User: My target is an HTH luxR-type domain-containing protein from Actinomycetes, and my binder is a nanobody.

Target: MVGKPVLDEEDLRLLRLLAAGLPLETVARQLGLSERTVRRRIRAVCDRLGVNAPIQAVVWAVRRGML

Starting design: DVQLQESGGGLVQAGGSLRLSCAASGSILSFDLVGWWRQAPGKEREFVARINSRGVIRLADSVKGRFTISIDSAENTLALQMNRLKPEDTAVYYCFARNIYGYWGQGTQVTVSS

Predicted complex (target, then binder):
């Protein structure tokens, strides 16, 4: 199986918006998604990274130069 | 290139047990995170259980007390012991391992009959 980046471009865009401190309503509007979908994507990212909160996902990505 | 191969799926009655194994082509201890996800028909793939490189284990709320995740370093396998199985546990179970890149196995079907 060929590996894929654990954070794809959509994930990184989501994390950049969270890093900017935007409320979830604004994040959803900018991505063209519902808030429910945004929350679901955040949870999926956190699960793959093994973290419990969105800020930890942002920190994970920042520490690796991905944002 | 990493290969992950699940085994141990099958048909089992509600209340029964199954043990899944995931064999990795490289050292399973070399990953930052290994775990199990599952996907039922018509649903998104969902988290079940994980172990990180520090040995910290996390289980989804829906399986706590029933499932146990472990690594057998001698056999280079990741295992999921599933006890007191319920029909809602029916799904394809996937082994997952990641550092910066993530790798998924092909999946093994678990079917729990009522």
């Amino acid at each position: 199986m060929v590996g894929k980046p654990v954070l794809d471009e959509e994930d990184l865009r989501l994390l950049r918006l969270l890093a900017a401190g935007l409320p979830l309503e604004t994040v959803a509007r900018q991505l063209g998604l519902s808030e429910r979908t945004v929350r679901r994507r955040i949870r999926a990212v956190c699960d793959r990274l093994g973290v419990n909160a969105p800020i930890q996902a942002v920190v994970w990505a920042v520490r690796r130069g991905m944002l | 290139d990493v290969q992950l191969q699940e085994s141990g799926g099958g048909l089992v009655q509600a209340g029964g047990s199954l043990r899944l194994s995931c064999a990795a082509s490289g050292s399973i201890l070399s990953f930052d995170l290994v775990g199990w996800w599952r996907q039922a028909p018509g649903k998104e793939r969902e988290f079940v259980a994980r172990i990180n490189s520090r040995g910290v284990i996390r289980l989804a709320d829906s399986v706590k007390g029933r499932f146990t995740i472990s690594i057998d370093s001698a056999e280079n396998t990741l295992a999921l012991q599933m006890n007191r199985l319920k029909p809602e546990d029916t799904a394809v179970y996937y082994c997952f391992a990641r550092n910066i890149y993530g790798y998924w196995g092909q999946g093994t079907q678990v079917t729990v009959s009522s």

How does it sit?

Model: The structures and every effect on binding described here are computed, not measured. Numbering is sequential along each chain, without an antibody scheme.

CDR3 follows the target's N-terminal loop: binder Ile100 and Gly102 pair backbones with target Val6 and Lys4, while Tyr101 and Tyr103 lie against that loop. Binder Phe96 rests on target Arg48, and binder Arg98 hydrogen-bonds to the backbone of target Arg48 and Leu49, at a helix's end. Framework Trp37 and Phe47 cover target Asp47, and CDR2's Arg50 reaches target Gly50.

User: What does threonine in place of Arg98 do?

Model: Predicted affinity decreases sharply. The short side chain still touches target Val6 but loses target Leu49 and both hydrogen bonds. The parent sequence, meaning the best design so far, changes only when a candidate beats it.

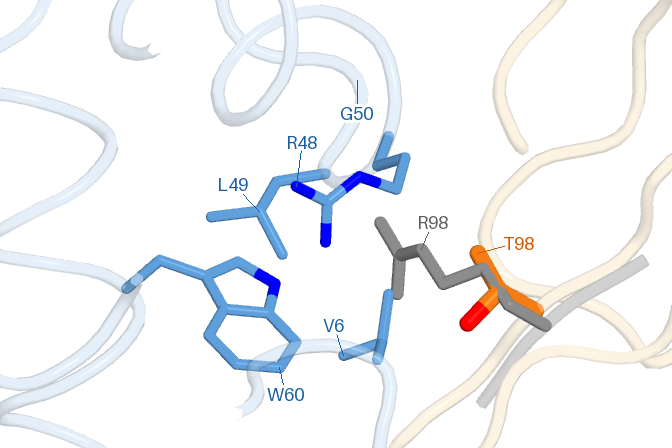
Threonine (orange) in place of Arg98 (gray), with target Val6, Arg48 and Leu49 (blue). These views use one predicted model apiece and draw its polar contacts as dashes; only those that persist from model to model count as bonds in the text.

User: How about valines in place of Leu33 and Ile100, glutamine in place of Gly102 and phenylalanine in place of Tyr103?

Model: Predicted affinity increases, and this becomes the parent sequence. Gln102 keeps the backbone pairing, lies against target Lys4 and Val6, and hydrogen-bonds to the backbone of target Pro5 and Val6. Binder Arg50 gains a salt bridge to target Asp47, while Val100 and Phe103 give up target Arg64 and Val2, respectively. Glutamine plausibly helps, but no change is isolated.

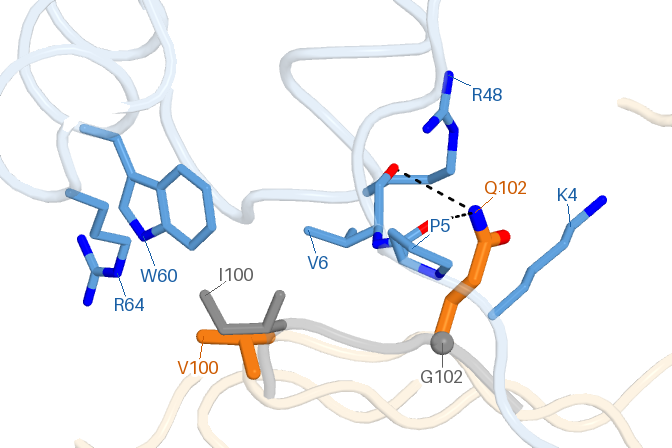
Valine in place of Ile100 and glutamine in place of Gly102, with target Lys4, Pro5, Val6 and Trp60.

User: Glutamine in place of Phe96?

Model: A large predicted loss. The nanobody has no reliable placement, perhaps because a flexible amide cannot replace the ring against target Arg48.

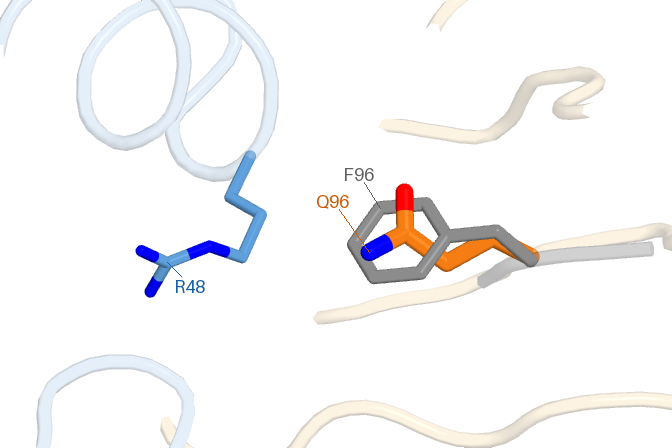
Glutamine in place of Phe96, beside target Arg48.

User: What about aspartates in place of Asn52 and Gln102, histidine in place of Arg58 and asparagine in place of Tyr101?

Model: Predicted affinity decreases greatly, leaving the complex uncertain. These changes remove the arginine that pairs with target Asp47 and two side chains lining the N-terminal loop; their effects cannot be separated.

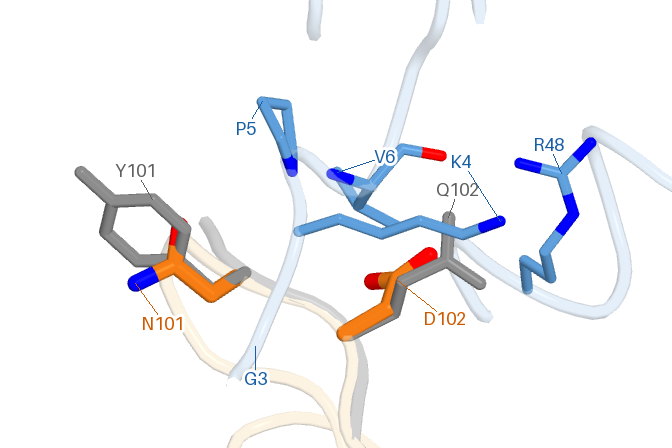
Aspartate in place of Gln102 and asparagine in place of Tyr101, overlaid on the parent's pose by target Gly3 through Val6.

User: Arginine in place of Gln102, alone?

Model: The predicted loss is large, with no dependable structure to explain it. A longer, positive side chain may be unwelcome beside target Lys4 and Arg48.

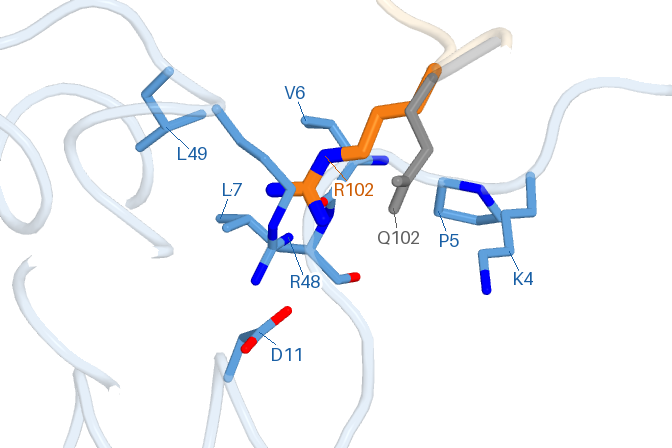
Arginine in place of Gln102, overlaid on the parent's pose near target Lys4, Val6 and Arg48.

User: Isoleucine in place of Arg98?

Model: Predicted affinity decreases steeply. Isoleucine keeps only target Val6, and its side chain cannot hydrogen-bond. Binder Val100 also leaves target Trp60, although binder Asp32 gains a salt bridge to target Arg64.

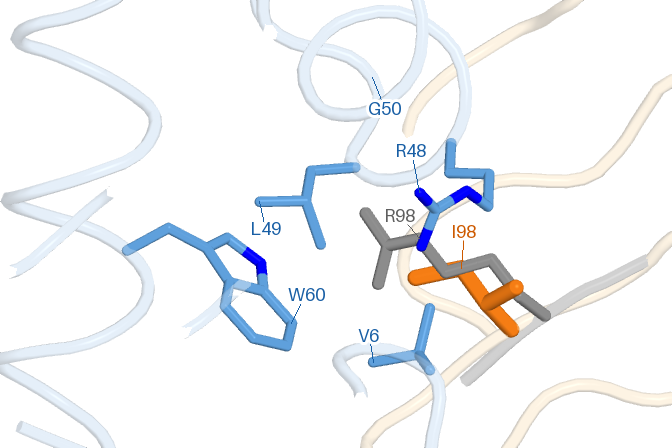
Isoleucine in place of Arg98, with target Val6, Leu49 and Trp60.

User: Threonine in place of Phe96?

Model: This brings a large predicted loss. Threonine seems too short to reach target Arg48 as the ring does, and binder Gln102 loses part of its hold on the N-terminal loop.

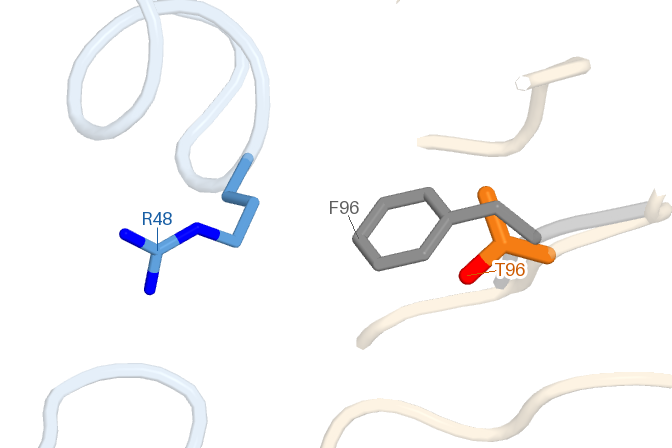
Threonine in place of Phe96, with target Arg48.

User: Phenylalanine in place of Arg98?

Model: Predicted affinity decreases greatly. The ring touches target Val6, Leu49 and Trp60, but arginine's hydrogen bonds disappear, and binder Val100 loses both its backbone pairing and target Trp60. The ring may displace its neighbour.

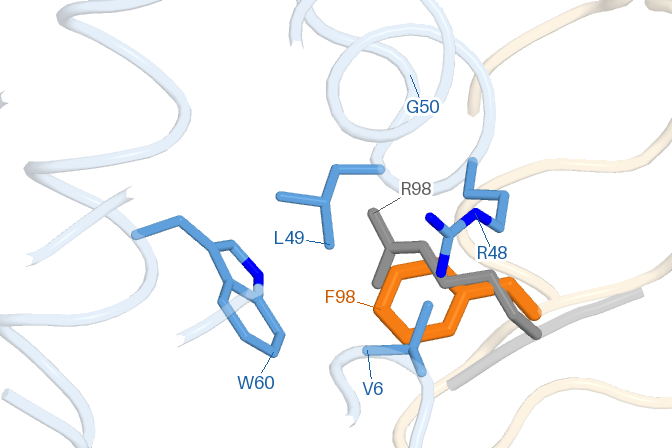
Phenylalanine in place of Arg98, with target Val6, Leu49 and Trp60.

User: Tyrosine in place of Phe96?

Model: A predicted gain, carried into the parent sequence. The ring stays against target Arg48 and adds a hydrogen bond to its backbone, presumably through the hydroxyl. Helix ends often expose carbonyls that welcome such a donor.

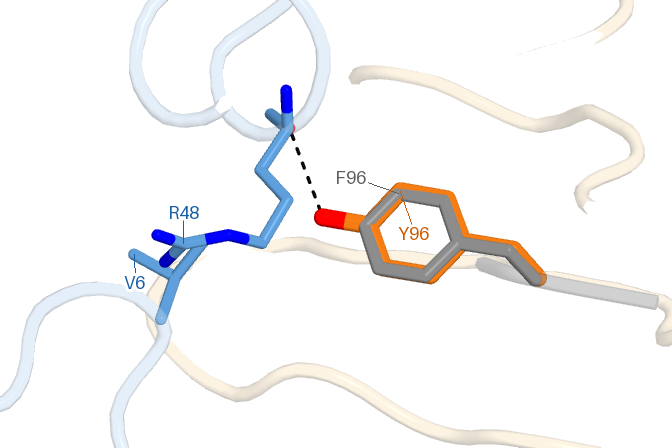
Tyrosine in place of Phe96, with target Val6 and Arg48.

User: Tryptophan in place of Arg98?

Model: The candidate shows a large predicted loss. Like phenylalanine, tryptophan trades arginine's hydrogen bonds for contact with target Trp60, while binder Val100 loses that residue and its pairing with target Val6.

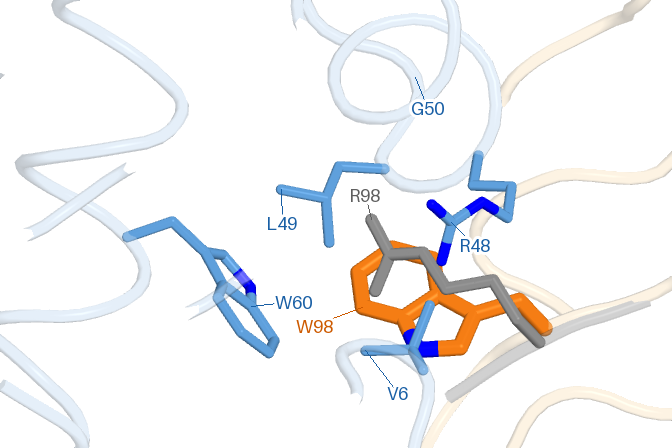
Tryptophan in place of Arg98, with target Val6, Leu49 and Trp60.

User: Serine in place of Leu29?

Model: Predicted affinity is essentially unchanged, so the parent sequence keeps leucine. Neither residue makes lasting contact with the target from this CDR1 position.

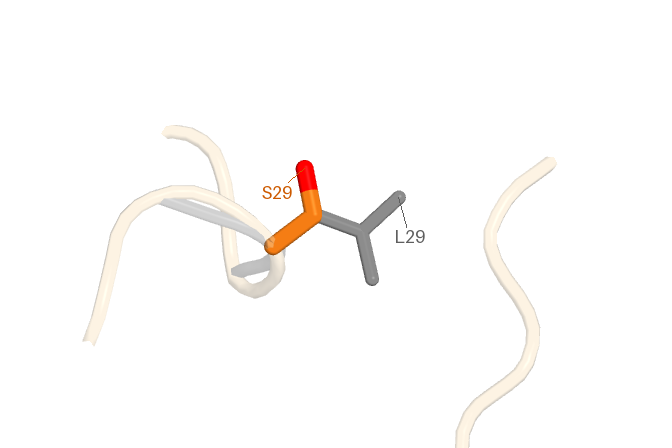
Serine in place of Leu29, with no target residue close enough to draw.

User: Valine in place of Tyr96, tyrosine in place of Arg98, threonine in place of Val100 and leucine in place of Phe103?

Model: Together they give a large predicted loss. Positions 96 and 98 lose their hydrogen bonds to the helix end, Thr100 keeps its pairing but loses target Trp60, and Leu103 only grazes target Gly3. No single change can be blamed.

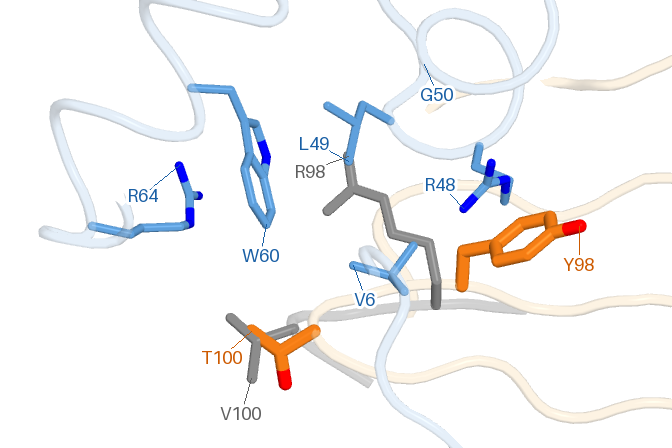
Tyrosine in place of Arg98 and threonine in place of Val100, with target Val6, Arg48 and Trp60.

User: And phenylalanine in place of Tyr96, isoleucine in place of Arg98, arginine in place of Val100 and tyrosine in place of Phe103?

Model: Predicted affinity decreases sharply. Arg100 reaches target Met66 and the backbone of target Arg64, but positions 96 and 98 shed their hydrogen bonds, and Phe96 scarcely meets target Arg48. The new contacts apparently cannot compensate.

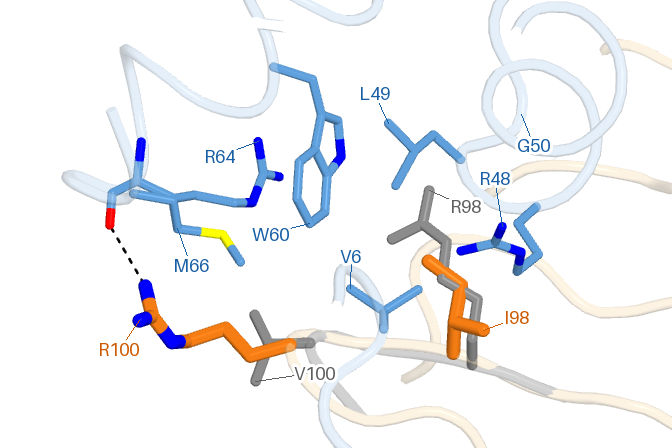
Isoleucine in place of Arg98 and arginine in place of Val100, with target Val6, Arg64 and Met66.

User: Glutamine in place of Tyr101?

Model: The predicted loss is large. Tyrosine spans target Gly3, Lys4 and Pro5, whereas glutamine just brushes Lys4. Binder Val100 and Gln102 also lose hydrogen bonds to target Val6, suggesting that the ring steadies this whole stretch.

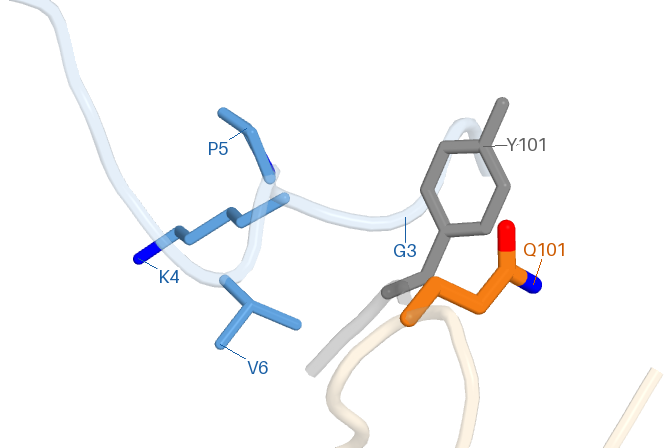
Glutamine in place of Tyr101, with target Gly3, Lys4 and Pro5.

User: Valine in place of Arg98?

Model: Predicted affinity decreases greatly. Valine retains target Val6 but none of arginine's contacts with the helix end, and binder Val100 parts from target Trp60.

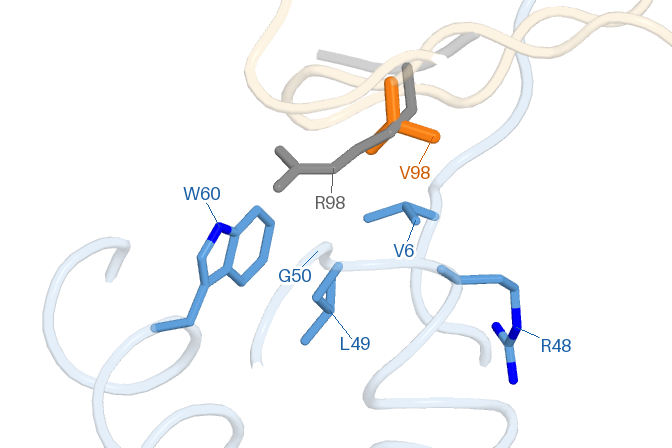
Valine in place of Arg98, with target Val6, Leu49 and Trp60.

User: Aspartate in place of Tyr96?

Model: A large predicted loss, with no trustworthy arrangement of the chains. Although target Arg48 is positive, it seems to prefer a broad ring here to a short acid.

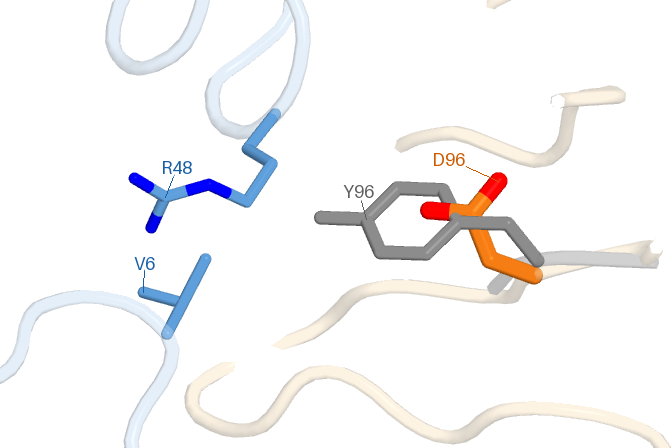
Aspartate in place of Tyr96, overlaid on the parent's pose near target Val6 and Arg48.

User: Glycine in place of Arg98?

Model: Predicted affinity increases, and glycine joins the parent sequence. Arginine's contacts vanish, but binder Val33 now meets target Leu49, and binder Asn52 hydrogen-bonds to the backbone of target Gly50. Binder Arg50 and Gln102 each lose a hydrogen bond, and Tyr101 leaves target Pro5, so contacts alone do not explain the gain. Glycine may provide room or backbone freedom that the other replacements lack, letting CDR1 and CDR2 approach.

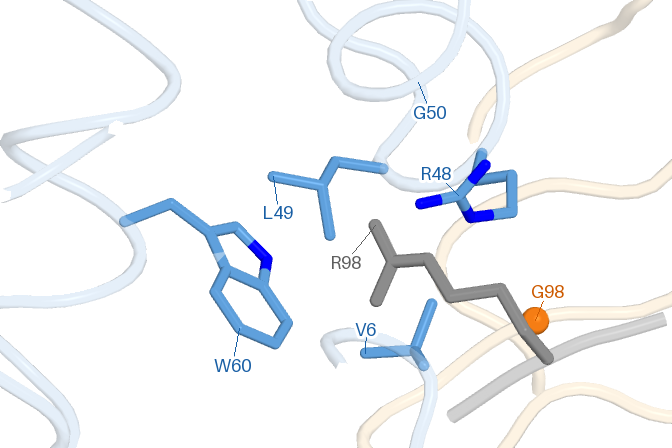
Glycine in place of Arg98, with target Arg48, Leu49 and Gly50.

User: Tryptophan in place of Val33, valine in place of Asn99, phenylalanine in place of Val100 and histidine in place of Phe103?

Model: Predicted affinity decreases steeply, and no convincing complex emerges. Large rings might crowd target Leu49 and Trp60, where the parent's valines fit, but the changes cannot be judged individually.

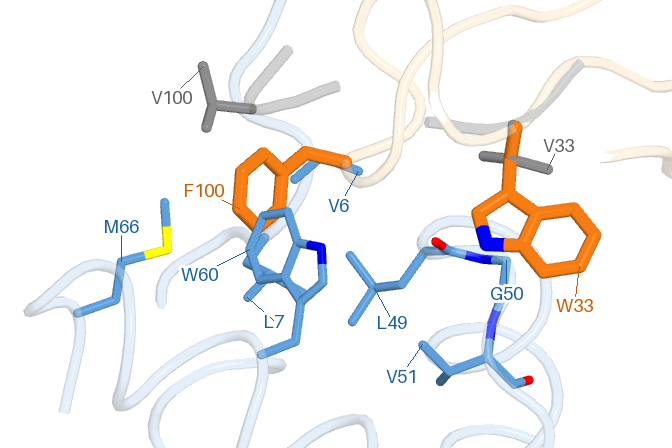
Phenylalanine in place of Val100 and tryptophan in place of Val33, overlaid on the parent's pose near target Leu49 and Trp60.

User: Isoleucine in place of Tyr96?

Model: This gives a large predicted loss. Both the packing and the hydrogen bond with target Arg48 disappear, and binder Trp37 loses target Ala44 and Asp47. Hydrophobicity alone appears insufficient.

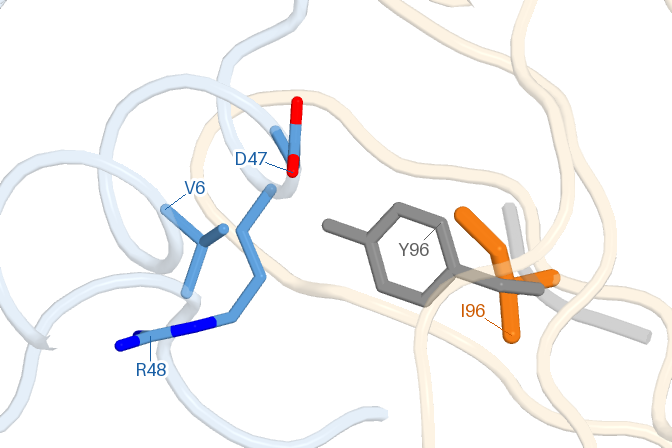
Isoleucine in place of Tyr96, with target Val6, Asp47 and Arg48.

User: Which design is best overall?

Model: The one carrying Val33, Tyr96, Gly98, Val100, Gln102 and Phe103. It shows a large predicted gain over the start, with a confidently modelled interface.

Final design: DVQLQESGGGLVQAGGSLRLSCAASGSILSFDVVGWWRQAPGKEREFVARINSRGVIRLADSVKGRFTISIDSAENTLALQMNRLKPEDTAVYYCYAGNVYQFWGQGTQVTVSS

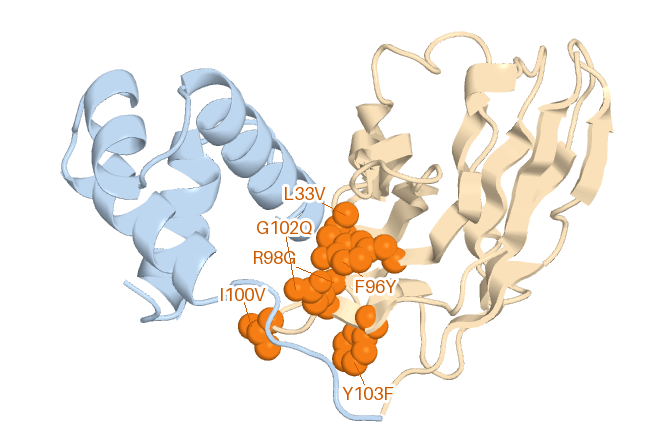
The final complex, with the target pale blue, the binder pale orange and changed side chains as orange spheres.

User: What does this target want from a binder?

Model: The predictions favor backbone pairing from binder positions 100 and 102 to target Val6 and Lys4, supported by a ring at 101. The best design also has compact Val100 against target Trp60 and Met66, hydrogen-bonding Gln102, and Phe103 over target Gly3, though these changes arrive together.

At the helix end, they favor an aromatic residue at 96, preferably tyrosine, against target Arg48. Position 98 does best as glycine, then arginine. Around these, binder Val33 and Asn52 cover target Leu49 and Gly50, while target Asp47 lies against binder Trp37 and Phe47 and forms salt bridges with binder Arg50 and Arg58.

They argue against losing the rings at 96 or 101, placing arginine at 102, or putting branched or aromatic side chains at 98, even when those add contacts.